# Designing a nanobody against an S-Ena endospore appendage protein

The nanobody covered a patch of strands and neighbouring loops on an S-Ena type endospore appendage protein from Bacillaceae. Every structure and every effect on binding described here was computed rather than measured.

Target sequence: MNIRKQNHSIPPIHCHDVPHKVTACKKRLVGNEICGNIKQDCNGEFVTYWKAIGITPLPSGSVTVMNKSNCVMTVGANLDCYGCSCDGSCTNVKLFTLTEKDQSKSITLGSIACLMISCDGEVNQKASGRFCIELHYEKDCLPGEAD

Starting nanobody: QVQLVESGGGLVQAGGSLRLSCAVSGRIDIIYAMGWFRQAPGKEREFVAGISDAGITTYVADSAKGRFTISRDNAKNSVYLQMDSLKPEDTALYYCAAGVVRGGGLKLSPEDVDYWGQGTQVTVSS

Residues are numbered sequentially along each chain. In the starting model, CDR1 lay against target Phe46, Thr91 and Lys94, CDR2 gathered around target Val72 and Asp120, and CDR3 reached target Phe46, Asn92 and Met116. Each trial changed the parent, meaning the best design up to that point, and was compared with it.

## Trial 1: I30V

I30V shortened a CDR1 isoleucine that rested against target Thr91. Predicted binding was unchanged, and the parent was kept. Valine still reached Thr91, so the extra carbon of isoleucine appeared to add little.

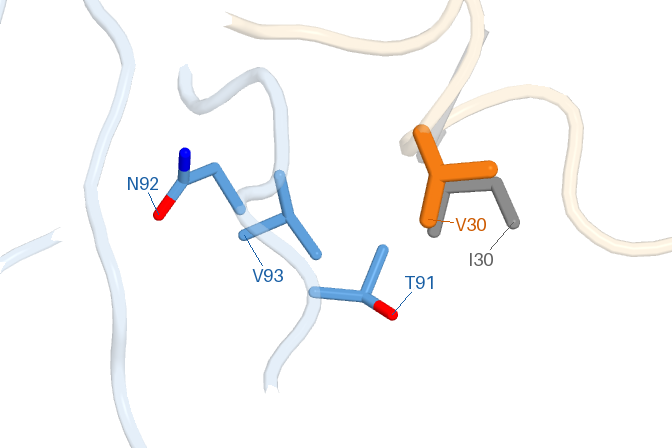
I30V beside target Thr91, Asn92 and Val93, with the old side chain gray, the new one orange and target residues blue. Here and below, any dashes link polar atoms that lie close in one sampled model; some don't hold up in repeat predictions, and the text doesn't count them.

## Trial 2: S52H and V101Q

S52H replaced a CDR2 serine hydrogen-bonded to target Asp120. V101Q replaced a CDR3 valine that sat against target Phe46, Asn92, Lys94 and Met116, with its backbone bonded to Asn92. The pair was predicted to be very harmful and was dropped. The variant could not be placed reliably on the target. Histidine may have crowded Asp120, or polar glutamine may have suited valine's largely greasy surroundings poorly.

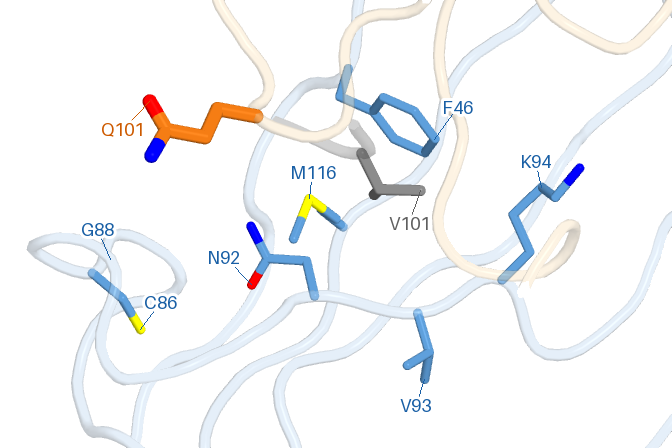
V101Q laid onto the parent's pose, near target Phe46, Asn92, Lys94 and Met116.

## Trial 3: Y32F and A54R

Y32F removed the hydroxyl from a CDR1 tyrosine that touched target Phe46 and hydrogen-bonded to Ser118 and the Gly44 backbone. A54R lengthened a CDR2 alanine lying against target Val72 and Asp120. Together they were predicted to be harmless, and neither was adopted.

Phe32 lost the hydrogen bonds and lay against target Phe46, Asn92, Val93, Lys94 and Met116, perhaps trading polar contacts for packing. Arg54 kept alanine's contacts and reached target Thr97, but formed no salt bridge with Asp120.

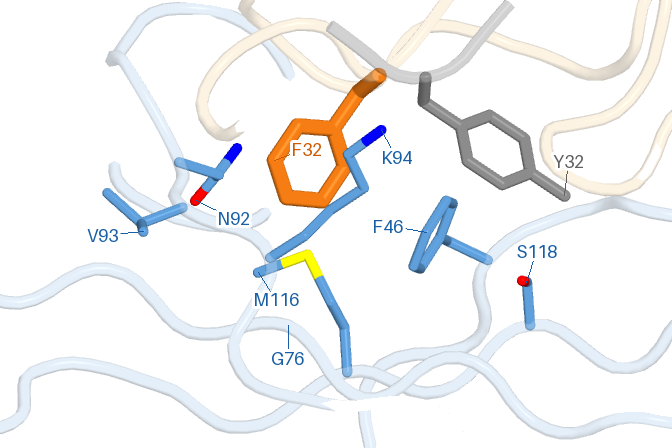
Y32F among target Phe46, Lys94, Met116 and Ser118.

## Trial 4: D29H

D29H changed a CDR1 aspartate whose backbone hydrogen-bonded to that of target Lys94. Predicted binding stayed level, so the parent remained. His29 kept the bond, which needs no particular side chain, and added contact with target Val93. Binder Tyr32 lost its hold on target Gly44, possibly offsetting the gain.

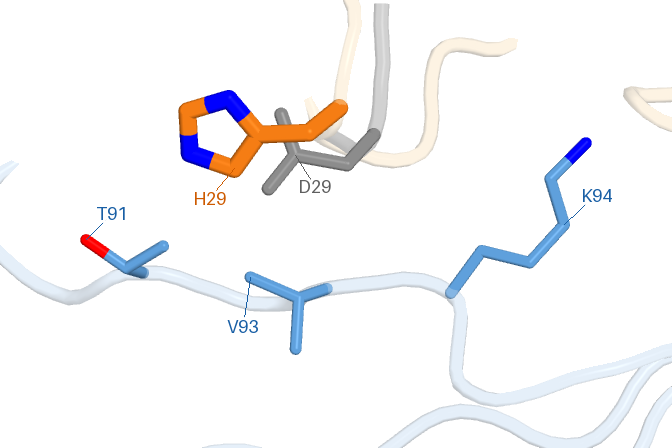
D29H near target Thr91, Val93 and Lys94.

## Trial 5: I31L and D53E

I31L reshaped a CDR1 residue whose backbone hydrogen-bonded to target Lys94. D53E lengthened the CDR2 aspartate that formed a salt bridge with the same lysine. Predicted binding was improved, and this variant became the parent.

Leu31 nestled against target Phe46, Asn92, Val93 and Lys94 and made a backbone bond to Asn92. Glu53 kept the salt bridge and also reached target Thr74, while binder Tyr32 let go of target Gly44 and Phe46. Fuller packing around Lys94 may explain the gain, though neither change was tried alone.

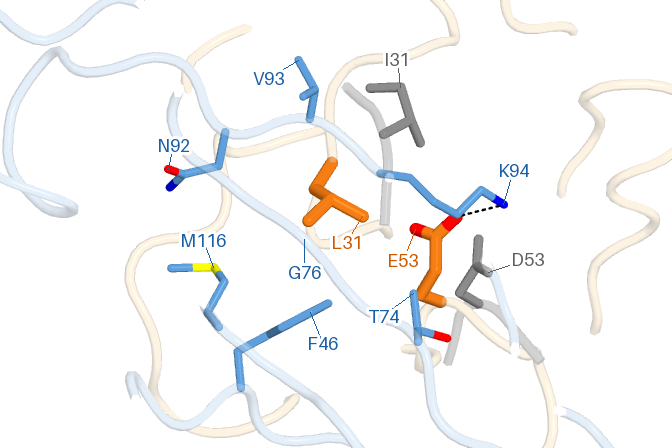
I31L and D53E with target Phe46, Thr74, Asn92, Val93 and Lys94.

## Trial 6: E53W and V100L

E53W put tryptophan in place of the glutamate touching target Thr74 and Lys94, and V100L enlarged a CDR3 valine touching target Thr91. Predicted binding was unchanged, and neither was carried forward.

Trp53 lay against the same two residues without a salt bridge, and Leu100 had no stable contact. The binder shifted, with its Asp29 now bonding to target Asn92 instead of Lys94. These new contacts may have compensated for the losses.

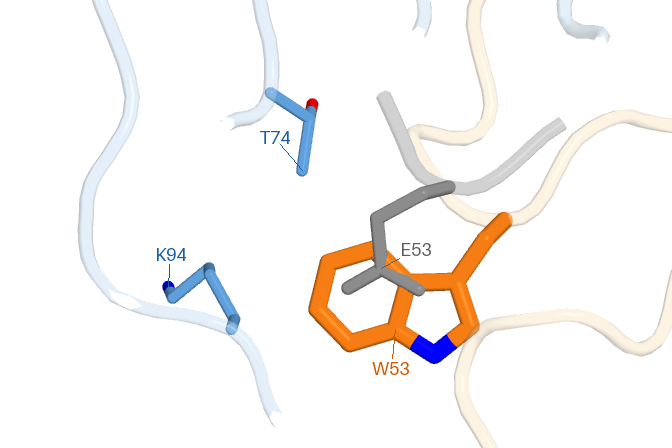
E53W beside target Thr74 and Lys94.

## Trial 7: E53Q

E53Q removed the charge from the glutamate paired with target Lys94 while keeping its size. The change was predicted to be harmless, and the parent kept Glu53. Gln53 left the lysine and rested on target Phe46 and Thr74, suggesting that the salt bridge was dispensable.

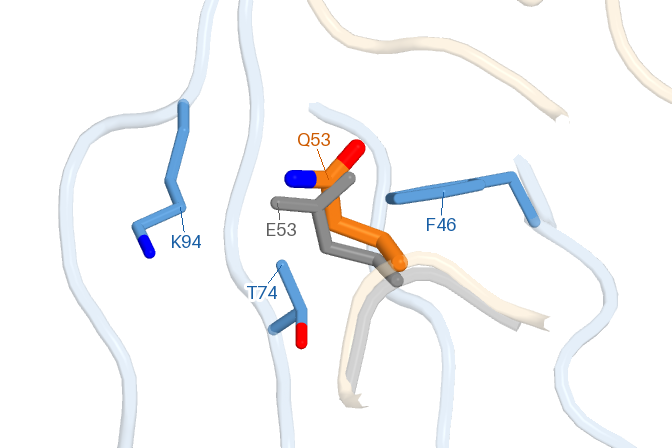
E53Q near target Phe46, Thr74 and Lys94.

## Trial 8: L31Y

L31Y placed an aromatic ring where leucine met target Phe46, Asn92, Val93 and Lys94. Predicted binding was again unchanged, and leucine stayed. In a shifted pose, Tyr31 touched target Phe46, Cys86 and Met116, while binder Asp29 switched from target Lys94 to Asn92. The larger ring seemed to exchange one set of hydrophobic contacts for another.

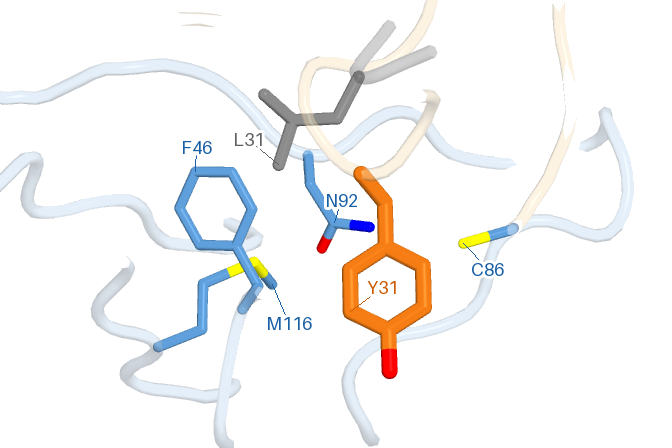
L31Y with the parent laid onto the new pose, near target Phe46, Cys86, Asn92 and Met116.

## Trial 9: L106F

L106F changed a CDR3 leucine that only grazed target Asn43 and Gly44. It was predicted to be helpful, and the variant became the parent. Phe106 settled onto Gly44, whose lack of a side chain probably let the flat ring approach the backbone. In CDR2, backbone bonds to target Asp120 now came from Ile56 and Thr57 rather than Ala54.

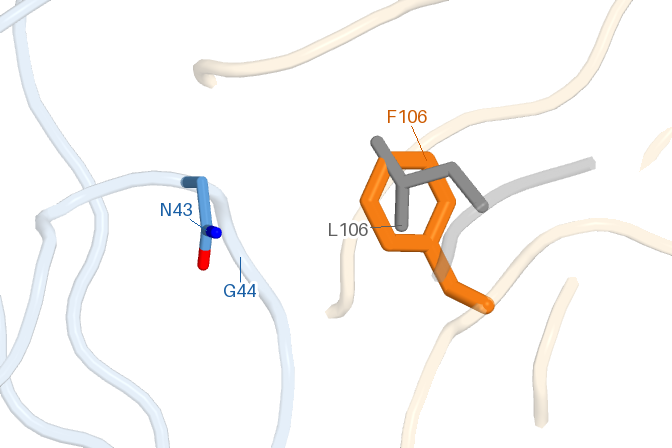
L106F beside target Asn43 and Gly44.

## Trial 10: G104L

G104L added a side chain to a CDR3 glycine whose backbone hydrogen-bonded to that of target Phe46. Predicted binding was greatly reduced, and glycine was retained. Leu104 lost the bond and merely brushed target Glu45 and Phe46. The close approach of the two backbones probably depended on glycine's small size or flexibility.

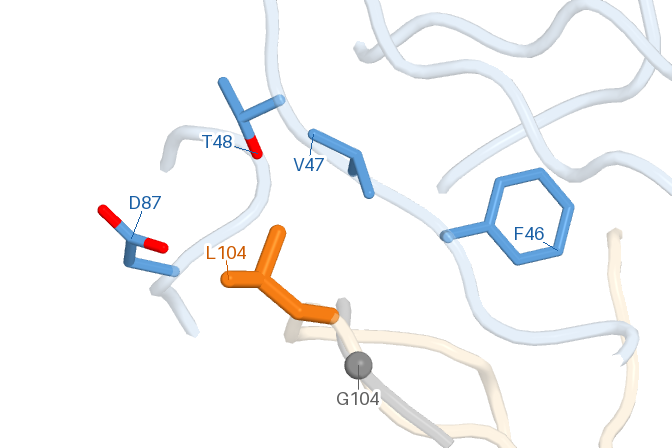
G104L near target Phe46, Val47, Thr48 and Asp87.

## Trial 11: I28T

I28T made a CDR1 residue more polar at a position with no lasting target contact. It left predicted binding unchanged and was not adopted. Thr28 also stayed clear of the target, which likely explains the lack of effect.

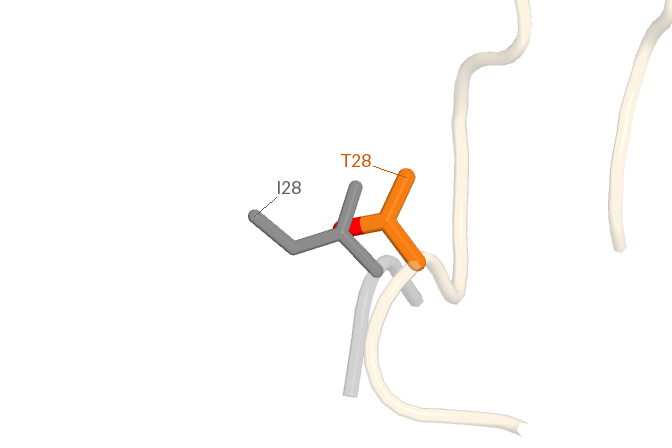
I28T, with no target residue close enough to be drawn.

## Trial 12: G55Q and V100Y

G55Q replaced a CDR2 glycine at the fringe of target Asp120, and V100Y replaced a CDR3 valine that in this parent just brushed target Cys90. The combination was predicted to be strongly harmful and was discarded.

Gln55 only skimmed target Asp120, as Tyr100 did Cys86. The binder moved, and its Asp29 and Leu31 lost their backbone bonds to target Lys94 and Asn92. Similar losses had been tolerated in trial 6, so they do not fully explain the result. Removing glycine may have strained the CDR2 turn, or tyrosine may have been too bulky.

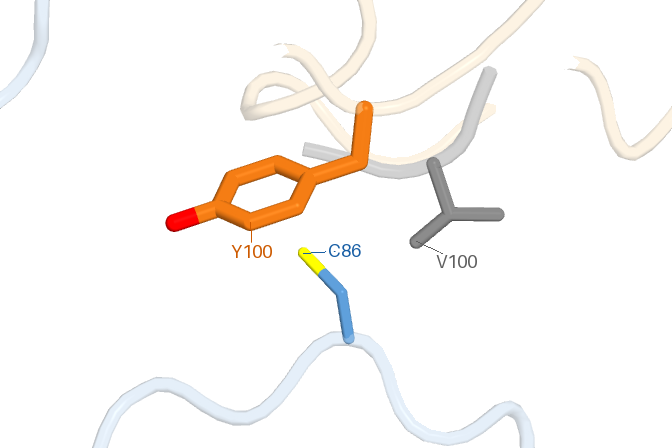
V100Y with the parent laid onto the new pose, near target Cys86.

## Trial 13: A33V

A33V enlarged a CDR1 alanine that had no persistent contact with the target. The change was predicted to be harmless, and the parent stood. Val33 did not engage the target either, and its extra bulk was apparently accommodated.

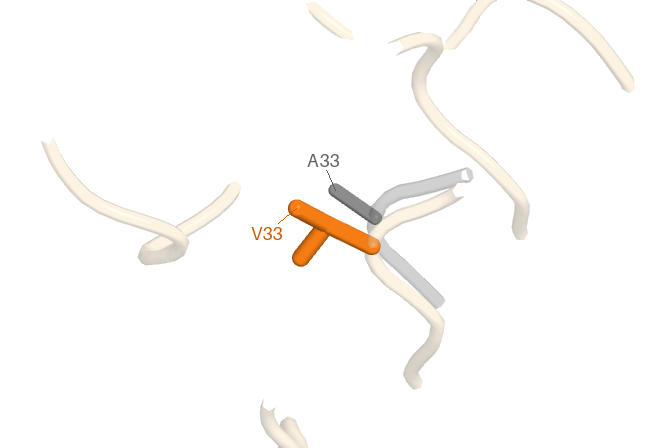
A33V, with no target residue near enough to be drawn.

## Trial 14: E53R and G55I

E53R reversed the charge of the glutamate that touched target Phe46 and Thr74 and paired with Lys94. G55I put a branched side chain on the glycine near target Asp120. Predicted binding was sharply reduced, and both were dropped.

No trustworthy pose emerged. Arg53 may have been repelled by target Lys94, a problem that neutral glutamine and tryptophan would have avoided. Alternatively, the loss of binder Gly55, shared with trial 12, may have distorted CDR2.

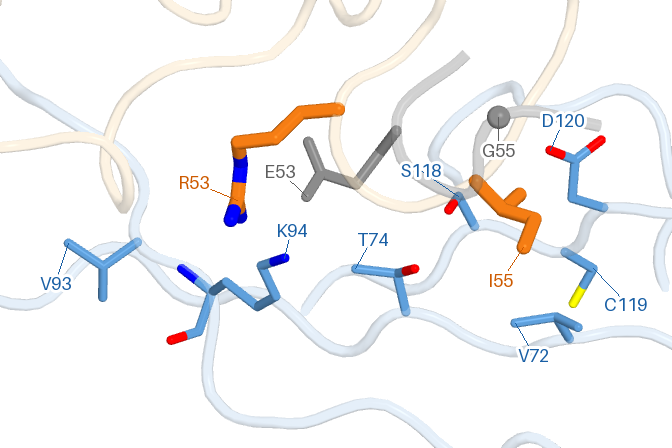
E53R and G55I laid onto the parent's pose, near target Val72, Thr74, Lys94 and Asp120.

## Trial 15: I28T and G99Q

I28T in CDR1 was combined with G99Q in CDR3, and neither original residue had a steady contact with the target. Predicted binding was improved, and both changes were kept.

The contacts did not explain the gain. Neither new residue engaged the target, and binder Glu53, Ala54 and Phe106 lost contact with target Thr74, Val72 and Gly44, respectively. Since I28T alone had made no difference to this parent, Gln99 probably mattered, alone or with Thr28, perhaps by steadying CDR3.

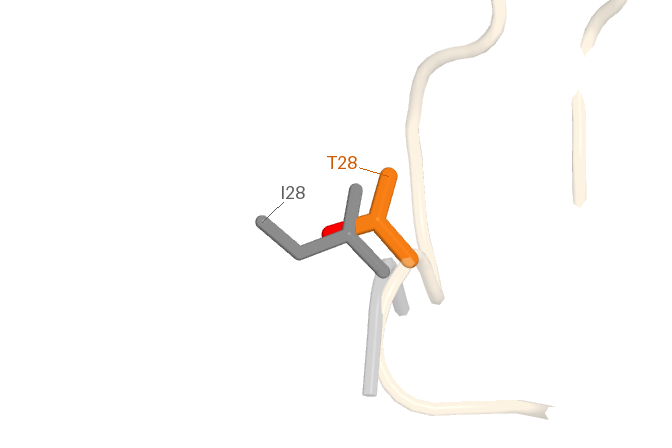
I28T, with no target residue within drawing range.

## The final design

The best design came from trial 15 and carried I28T, I31L, D53E, G99Q and L106F. Its predicted binding was greatly improved over the start, and its interface was modelled with confidence.

Final nanobody: QVQLVESGGGLVQAGGSLRLSCAVSGRTDILYAMGWFRQAPGKEREFVAGISEAGITTYVADSAKGRFTISRDNAKNSVYLQMDSLKPEDTALYYCAAQVVRGGGFKLSPEDVDYWGQGTQVTVSS

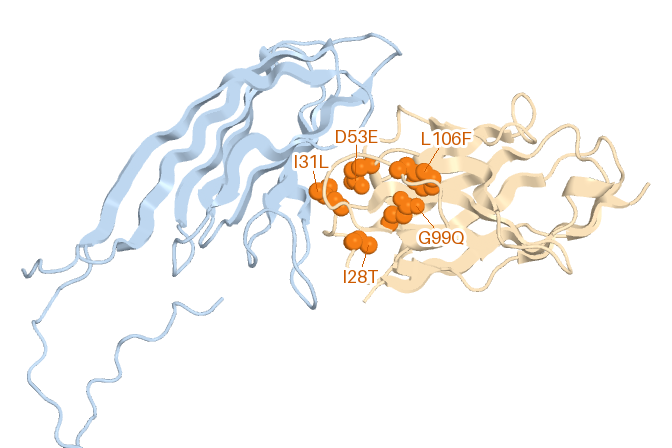
The final complex, with the target pale blue, the binder pale orange and side chains that differ from the start as orange spheres.

## What this target wants from a binder

The predictions favored hydrophobic side chains around target Phe46, supplied by binder Leu31 and Val101, together with backbone hydrogen bonds from binder Asp29 to target Lys94, Leu31 and Val101 to Asn92, and Gly104 to Phe46. Target Asp120 was held by the small polar Ser52 and Thr57 and by the CDR2 backbone, while binder Ile56 covered target Val72 and Gly121.

Binder position 53 accepted acidic or neutral side chains, and position 30 accepted isoleucine or valine. The predictions also favored phenylalanine at 106 and glutamine at 99 alongside Thr28, although none of these held a steady target contact in the final model.

The clearest thing to avoid was a bulky replacement for binder Gly104. Replacing Gly55 and introducing His52, Arg53, Tyr100 or Gln101 also looked unfavorable in the predictions, though each was tried only as part of a pair.